# Side-chain replacements in a nanobody against YedF

The starting design was a 121-residue nanobody modelled against YedF, a putative bacterial sulfur carrier protein.

Target sequence: MKITYSLNLQGEACPYPAIATLDVLPQLKSGEILEVLCDCPQSINSIPQDAKNRGFKVLEIDQSGPTLRFLIQKP

Starting nanobody: QVQLQESGGGLVQPGGSLRLSCAASGFTSGIILDSWVRQAPGEGREWVSTISQRGGRIYYADSVEGRFTIARDNVKNTLYLLMDSLKSDDTAVYYCARLLLARGRPSPAYWGQGTQVTVSS

Predicted structure:
Amino acid sequence: MKITYSLNLQGEACPYPAIATLDVLPQLKSGEILEVLCDCPQSINSIPQDAKNRGFKVLEIDQSGPTLRFLIQKP
Amino acid sequence: QVQLQESGGGLVQPGGSLRLSCAASGFTSGIILDSWVRQAPGEGREWVSTISQRGGRIYYADSVEGRFTIARDNVKNTLYLLMDSLKSDDTAVYYCARLLLARGRPSPAYWGQGTQVTVSS
């Protein structure tokens, strides 16, 4: 699986990581994959749910300590 | 390769207005998000507003919505923050930032040096 763009939003205050993710996702071309890294605990549920509701495919959800990692694909 | 330089900060009275500018230099292409972030003494950074270059979308923090306006002049490659109805709580150093998504590599974030805004009677 090839990551097209990587958003490193670690250290950014909530709610900016979710805002940036949702702004970028529709700008992807079909098949492209966005990696998102952030530290906002609420994002473990909100980013995947918002992506799915907008028709994007959540490929991976990982957590390492405070850091959340998402892989999201535009179908 | 992107350089950001803020200007326009100063001392104003409550209820006053200021316009901050952020001159960007360097060639950019791809997905770009331009933001204002502020930091008051002894506090963490607080996101203020974001403008999406290609999507035309604009976002504000609840604390500033209705009072602040973000804008971008694409010809001058300059980001603005128009601040109206200023309050003492708006006192902070204001930074502009650019997030540039480039294919096949981590997204670099570029930050300016900051400009001080002080709201005091």

All structures and outcomes here were predicted rather than measured, and real binding may differ. Numbering runs sequentially along each chain, without an antibody numbering scheme.

The nanobody covered a helix and a neighboring strand of YedF. On the helical side, framework W47 lay against target P15, Y16 and I19, while I31 and L33 of CDR1 covered target A20, D23, V24 and Q27. In CDR2, T50 met target Y16, and S52, R57 and Y59 made polar contacts with target D23. CDR3 followed the target from T4 to N8, resting L99 and L101 against target L7.

Each mutant was made from, and compared with, the best design so far, called the parent. All replacements were in the nanobody.

## 1. L101W and A102I

The L101W, A102I mutant scored far below the parent. L101 had nestled among target Y5, L7 and V24, while A102 only grazed the target. The mutant could not be placed reliably. Tryptophan may have been too large, although the two replacements were not separated.

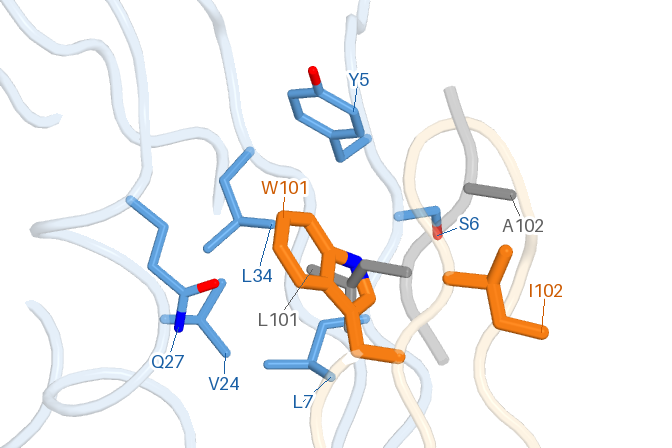
L101W and A102I near target Y5, L7 and V24, with old side chains gray, new ones orange and target residues blue. In every panel, a dashed line is a polar contact in that particular model; a bond that most other predictions lack is treated as absent in the text.

## 2. R57Y

With R57Y, predicted affinity fell sharply. Arginine had formed a salt bridge with target D23, which neutral tyrosine cannot reproduce. That loss may have contributed, but there was no dependable model of the complex to inspect.

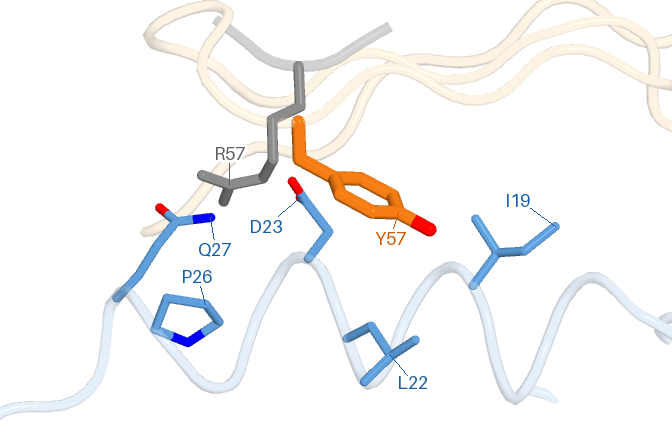
R57Y beside target I19, D23 and Q27.

## 3. R57P and A102E

Together, R57P and A102E were disfavored by the calculation. Proline gave up the salt bridge to target D23, and binder Y59 lost its hydrogen bond to the same carboxylate. E102 remained as peripheral as alanine, so the CDR2 replacement seemed the likelier cause.

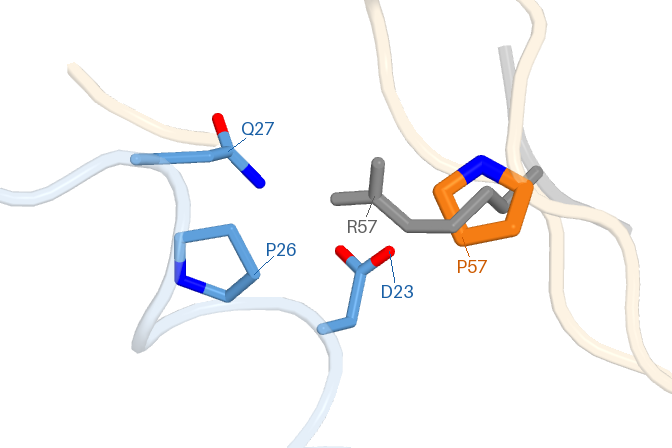
R57P beside target D23, P26 and Q27.

## 4. I31F and L101Y

The mutant carrying I31F and L101Y was expected to be a much weaker binder. I31 and L101 had both touched target V24, so two aromatic rings may have crowded that surface. The prediction gave no trustworthy arrangement to confirm this.

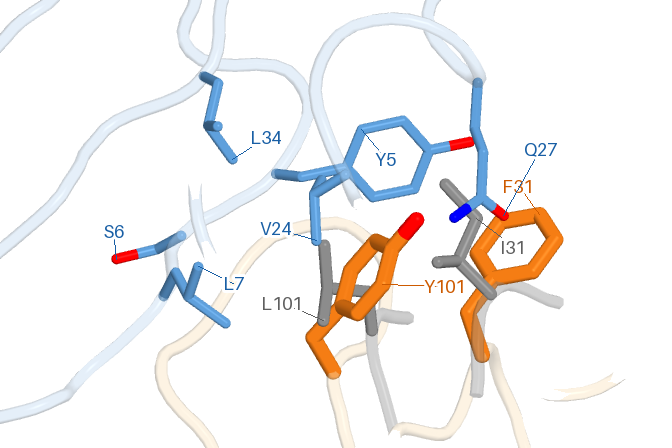
I31F and L101Y around target Y5, L7, V24 and Q27.

## 5. R57H and L101I

Predicted affinity fell with R57H and L101I. Histidine scarcely reached target D23, and the salt bridge disappeared. Isoleucine, which branches closer to the backbone than leucine, kept target Y5 and L7 but lost V24. Either loss could have mattered.

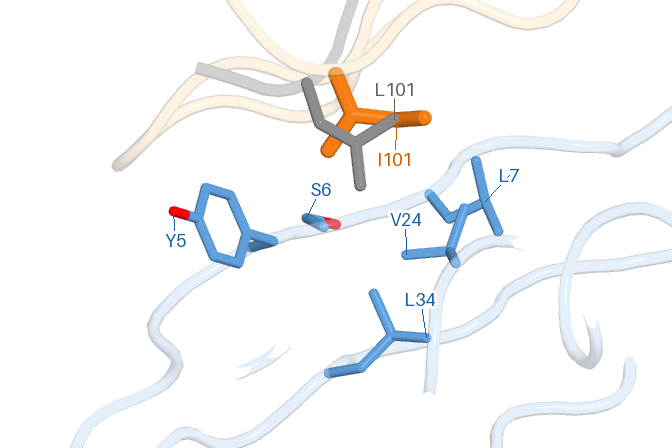
L101I among target Y5, L7 and V24.

## 6. G55N and A102E

The combination of G55N and A102E scored above the starting design and became the parent. Glycine had made no lasting contact, whereas N55 hydrogen-bonded to target D23. E102 stayed at the fringe, near target T4 and Y5. The new bond plausibly outweighed the one lost between binder S107 and the backbone of target N8, though neither replacement was tested alone.

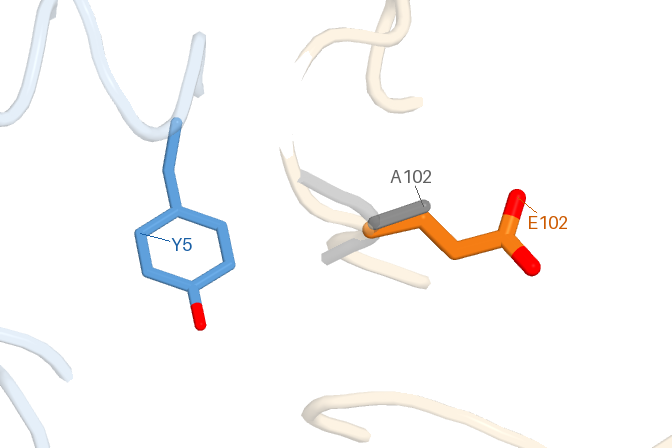
A102E near target Y5.

## 7. L99F and R103I

L99F with R103I was strongly disfavored. In the parent, L99 lay against target L7 and L9, and R103 leaned on target Y5 while forming a salt bridge with target E32. The mutant's placement was uncertain, leaving added bulk and lost charge as possible explanations.

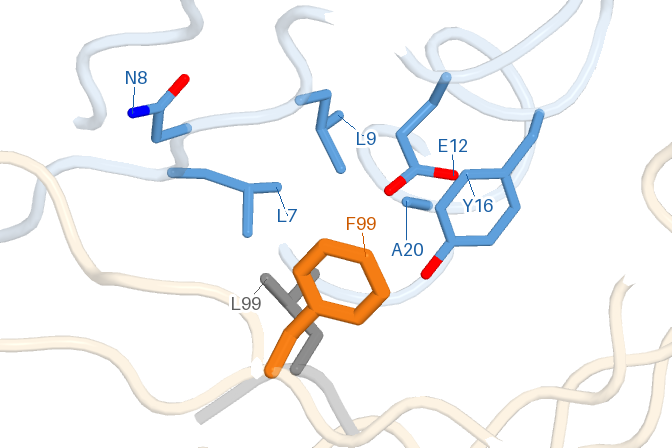
L99F among target L7, L9, Y16 and A20.

## 8. A109T

Predicted affinity rose with A109T, which was carried forward. Unlike alanine, threonine brushed target E12. Binder S107 also settled against target L7 and regained its hydrogen bond to the backbone of target N8, suggesting an indirect benefit through the seating of CDR3.

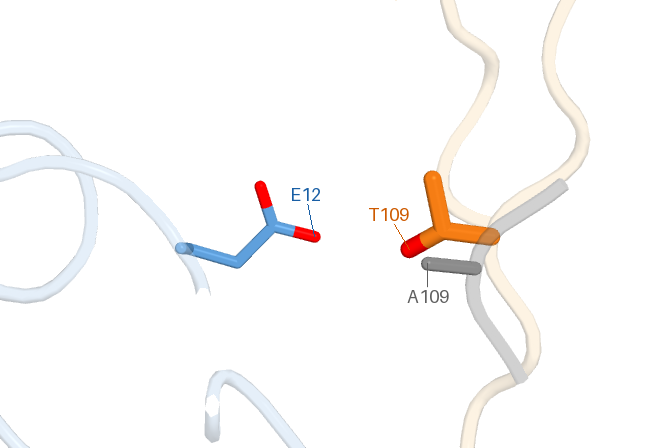
A109T beside target E12.

## 9. S52Q and L101F

Introducing S52Q and L101F lowered predicted affinity steeply. No reliable complex emerged. Glutamine may have been too long to reproduce serine's hydrogen bond to target D23, and once again an aromatic residue at binder position 101 accompanied a large decline.

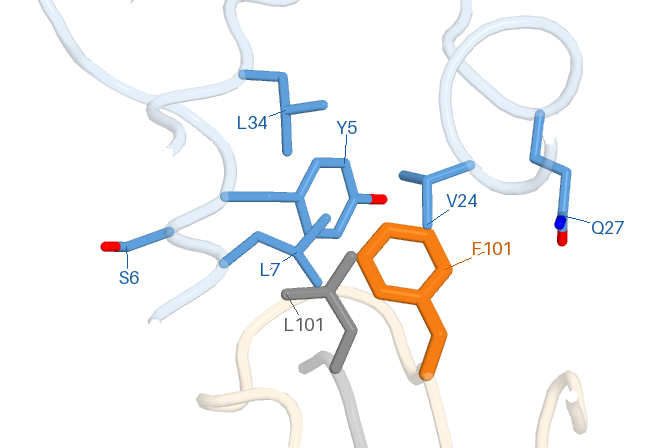
L101F among target Y5, L7 and V24.

## 10. L100I and P106S

The calculation favored L100I with P106S, and both entered the parent. Neither residue at position 100 held a steady target contact. S106 lightly touched target N8 as well as S6, which proline had already skimmed. These contacts explained little, and a change in loop flexibility remained a conjecture.

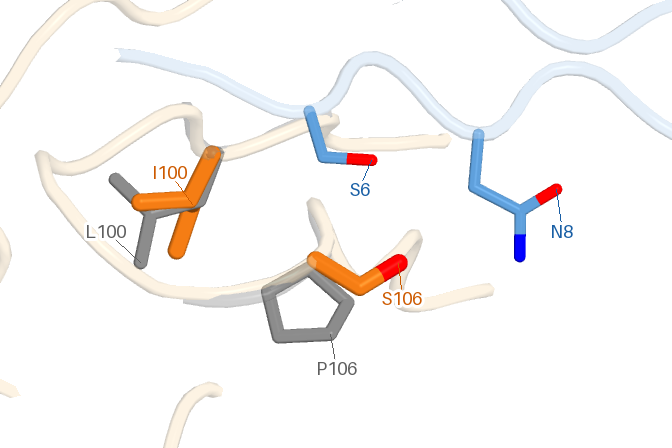
L100I and P106S with target S6 and N8.

## 11. T50S

T50S alone scored far below the parent. Threonine had rested against target Y16, but serine, lacking its methyl group, made only glancing contact with Y16 and I19. The hydrogen bond from binder N55 to target D23 also vanished, so the methyl may have helped position CDR2.

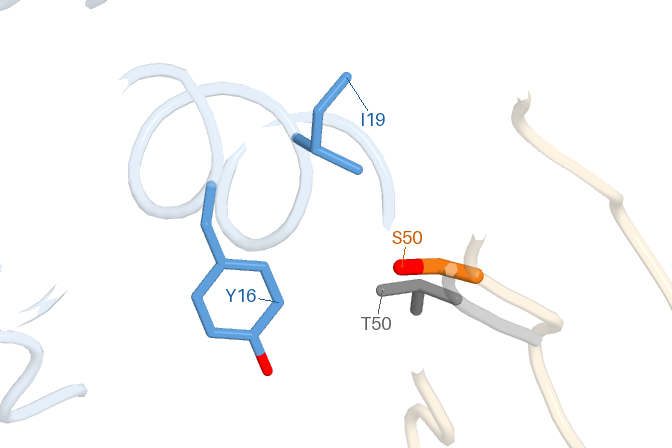
T50S beside target Y16 and I19.

## 12. T109I

The T109I mutant was expected to be a weaker binder. Isoleucine made fuller contact with target E12 than threonine had, but a hydrocarbon offers a carboxylate no hydrogen bond. Closer contact probably came with a poorer chemical match.

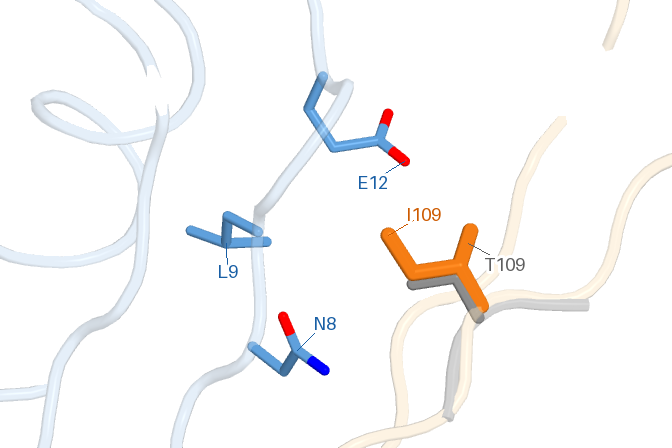
T109I near target N8, L9 and E12.

## 13. S52V and R105S

With S52V and R105S, predicted affinity fell a long way. Valine put a nonpolar group against target D23 in place of a hydrogen bond, and binder N55 lost its bond there too. Position 105 remained at the margin of target S6, making S52V the more plausible cause.

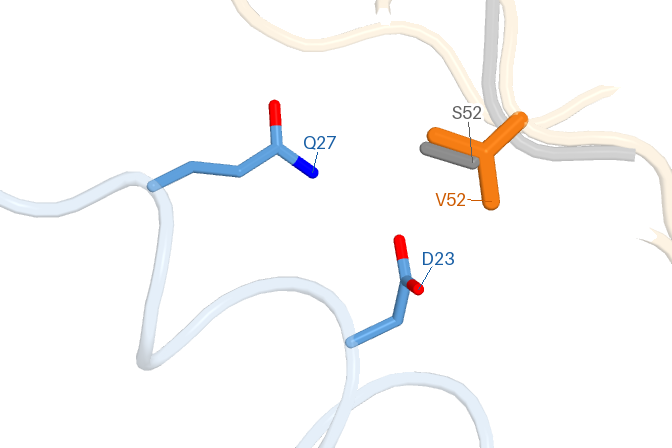
S52V beside target D23 and Q27.

## 14. R54L

The calculation heavily disfavored R54L. Both arginine and leucine only grazed target Q27, so the contacts did not explain the result. Positive charge in the loop facing the target's acidic D23 might have been useful at a distance.

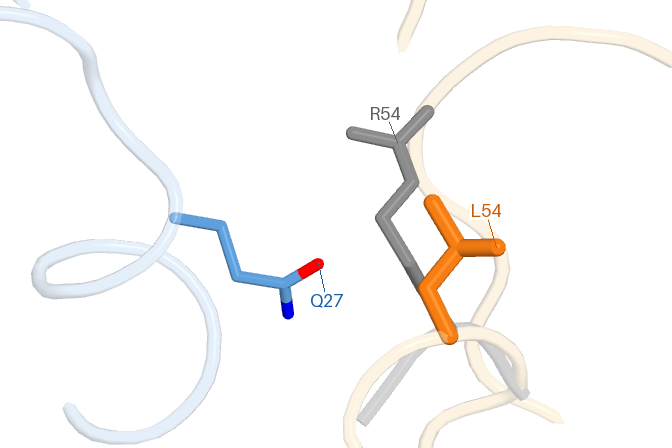
R54L near target Q27.

## 15. N55S and R105K

N55S with R105K scored about level with the parent, which was retained. Serine preserved the hydrogen bond to target D23, and lysine kept both the positive charge and the faint contact with target S6. Conserving the chemistry apparently sufficed.

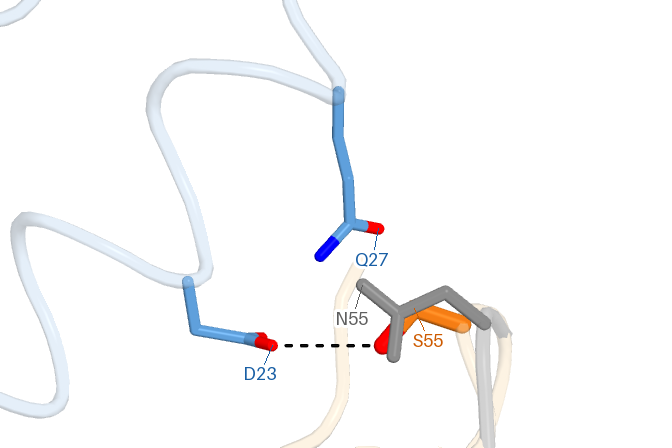
N55S beside target D23 and Q27.

## 16. N55H and L101Q

The N55H, L101Q mutant was expected to bind far more weakly. Histidine lay against target Q27 instead of bonding to D23. Polar glutamine kept target Y5 and L7 but lost V24, and binder L99 shifted from target L7 to L9. With both polar and hydrophobic contacts disturbed, neither replacement could be singled out.

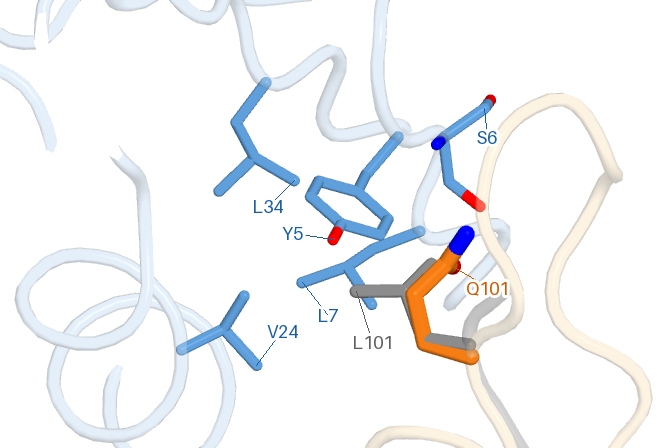
L101Q among target Y5, L7 and V24.

## 17. L33G

L33G caused a large fall in predicted affinity. Removing the side chain ended its contact with target A20. Binder I31 also came away from target V24 and Q27, and binder N55 lost its bond to target D23. New contacts from binder I32 to target V24 and binder R103 to target Y5 did not compensate, suggesting that leucine had supported its neighbors.

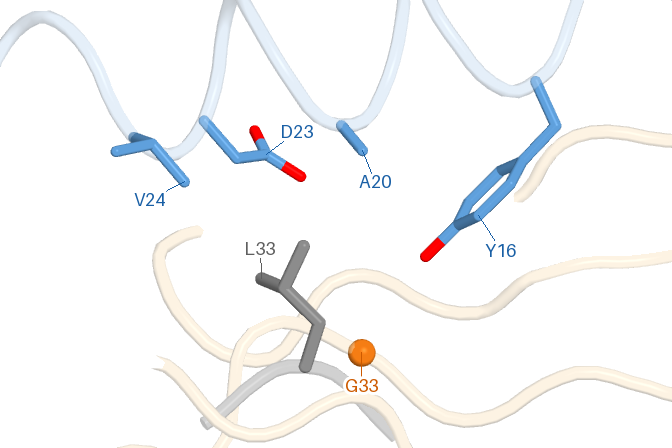
L33G near target Y16, A20, D23 and V24.

## The resulting design

Mutant 10 was the best overall. It carried G55N, L100I, A102E, P106S and A109T, scored far above the start and had a confidently predicted interface.

Final nanobody: QVQLQESGGGLVQPGGSLRLSCAASGFTSGIILDSWVRQAPGEGREWVSTISQRNGRIYYADSVEGRFTIARDNVKNTLYLLMDSLKSDDTAVYYCARLILERGRSSPTYWGQGTQVTVSS

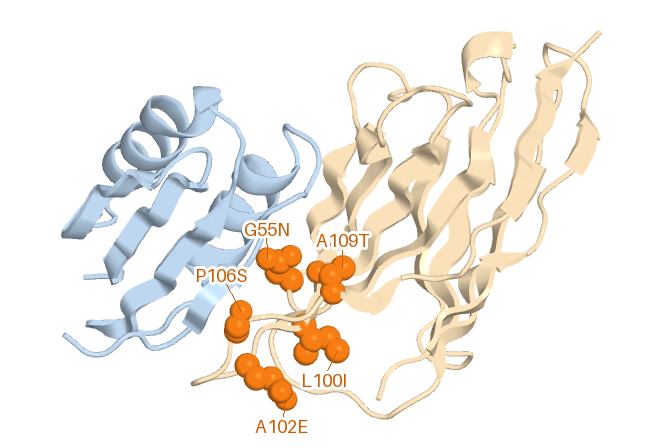
The final complex, with YedF pale blue, the nanobody pale orange and side chains that differ from the start as orange spheres.

## What YedF asks of a binder

Around target D23, the predictions favored hydrogen-bond donors: binder S52, Y59 and a small polar residue, asparagine or serine, at position 55. They also preferred arginine to the alternatives tried at binder positions 54 and 57, although R54 made little contact and the R57 salt bridge was not among the final contacts.

Over target Y5, L7, A20 and V24, they favored the aliphatic binder residues I31, L33, L99 and L101, with T50 against target Y16. The modelled interface also retained binder W47 on the helix, the salt bridge from R103 to target E32, and backbone hydrogen bonds from G104 and S107 to target T4 and S6. Beside target E12, threonine was preferred at binder position 109.

The calculations argued against trimming binder L33 or T50 and against placing nonpolar side chains on the target's carboxylates. Aromatic replacements in the aliphatic patch, and every alternative tried for L101, were also disfavored, although that evidence came entirely from double mutants.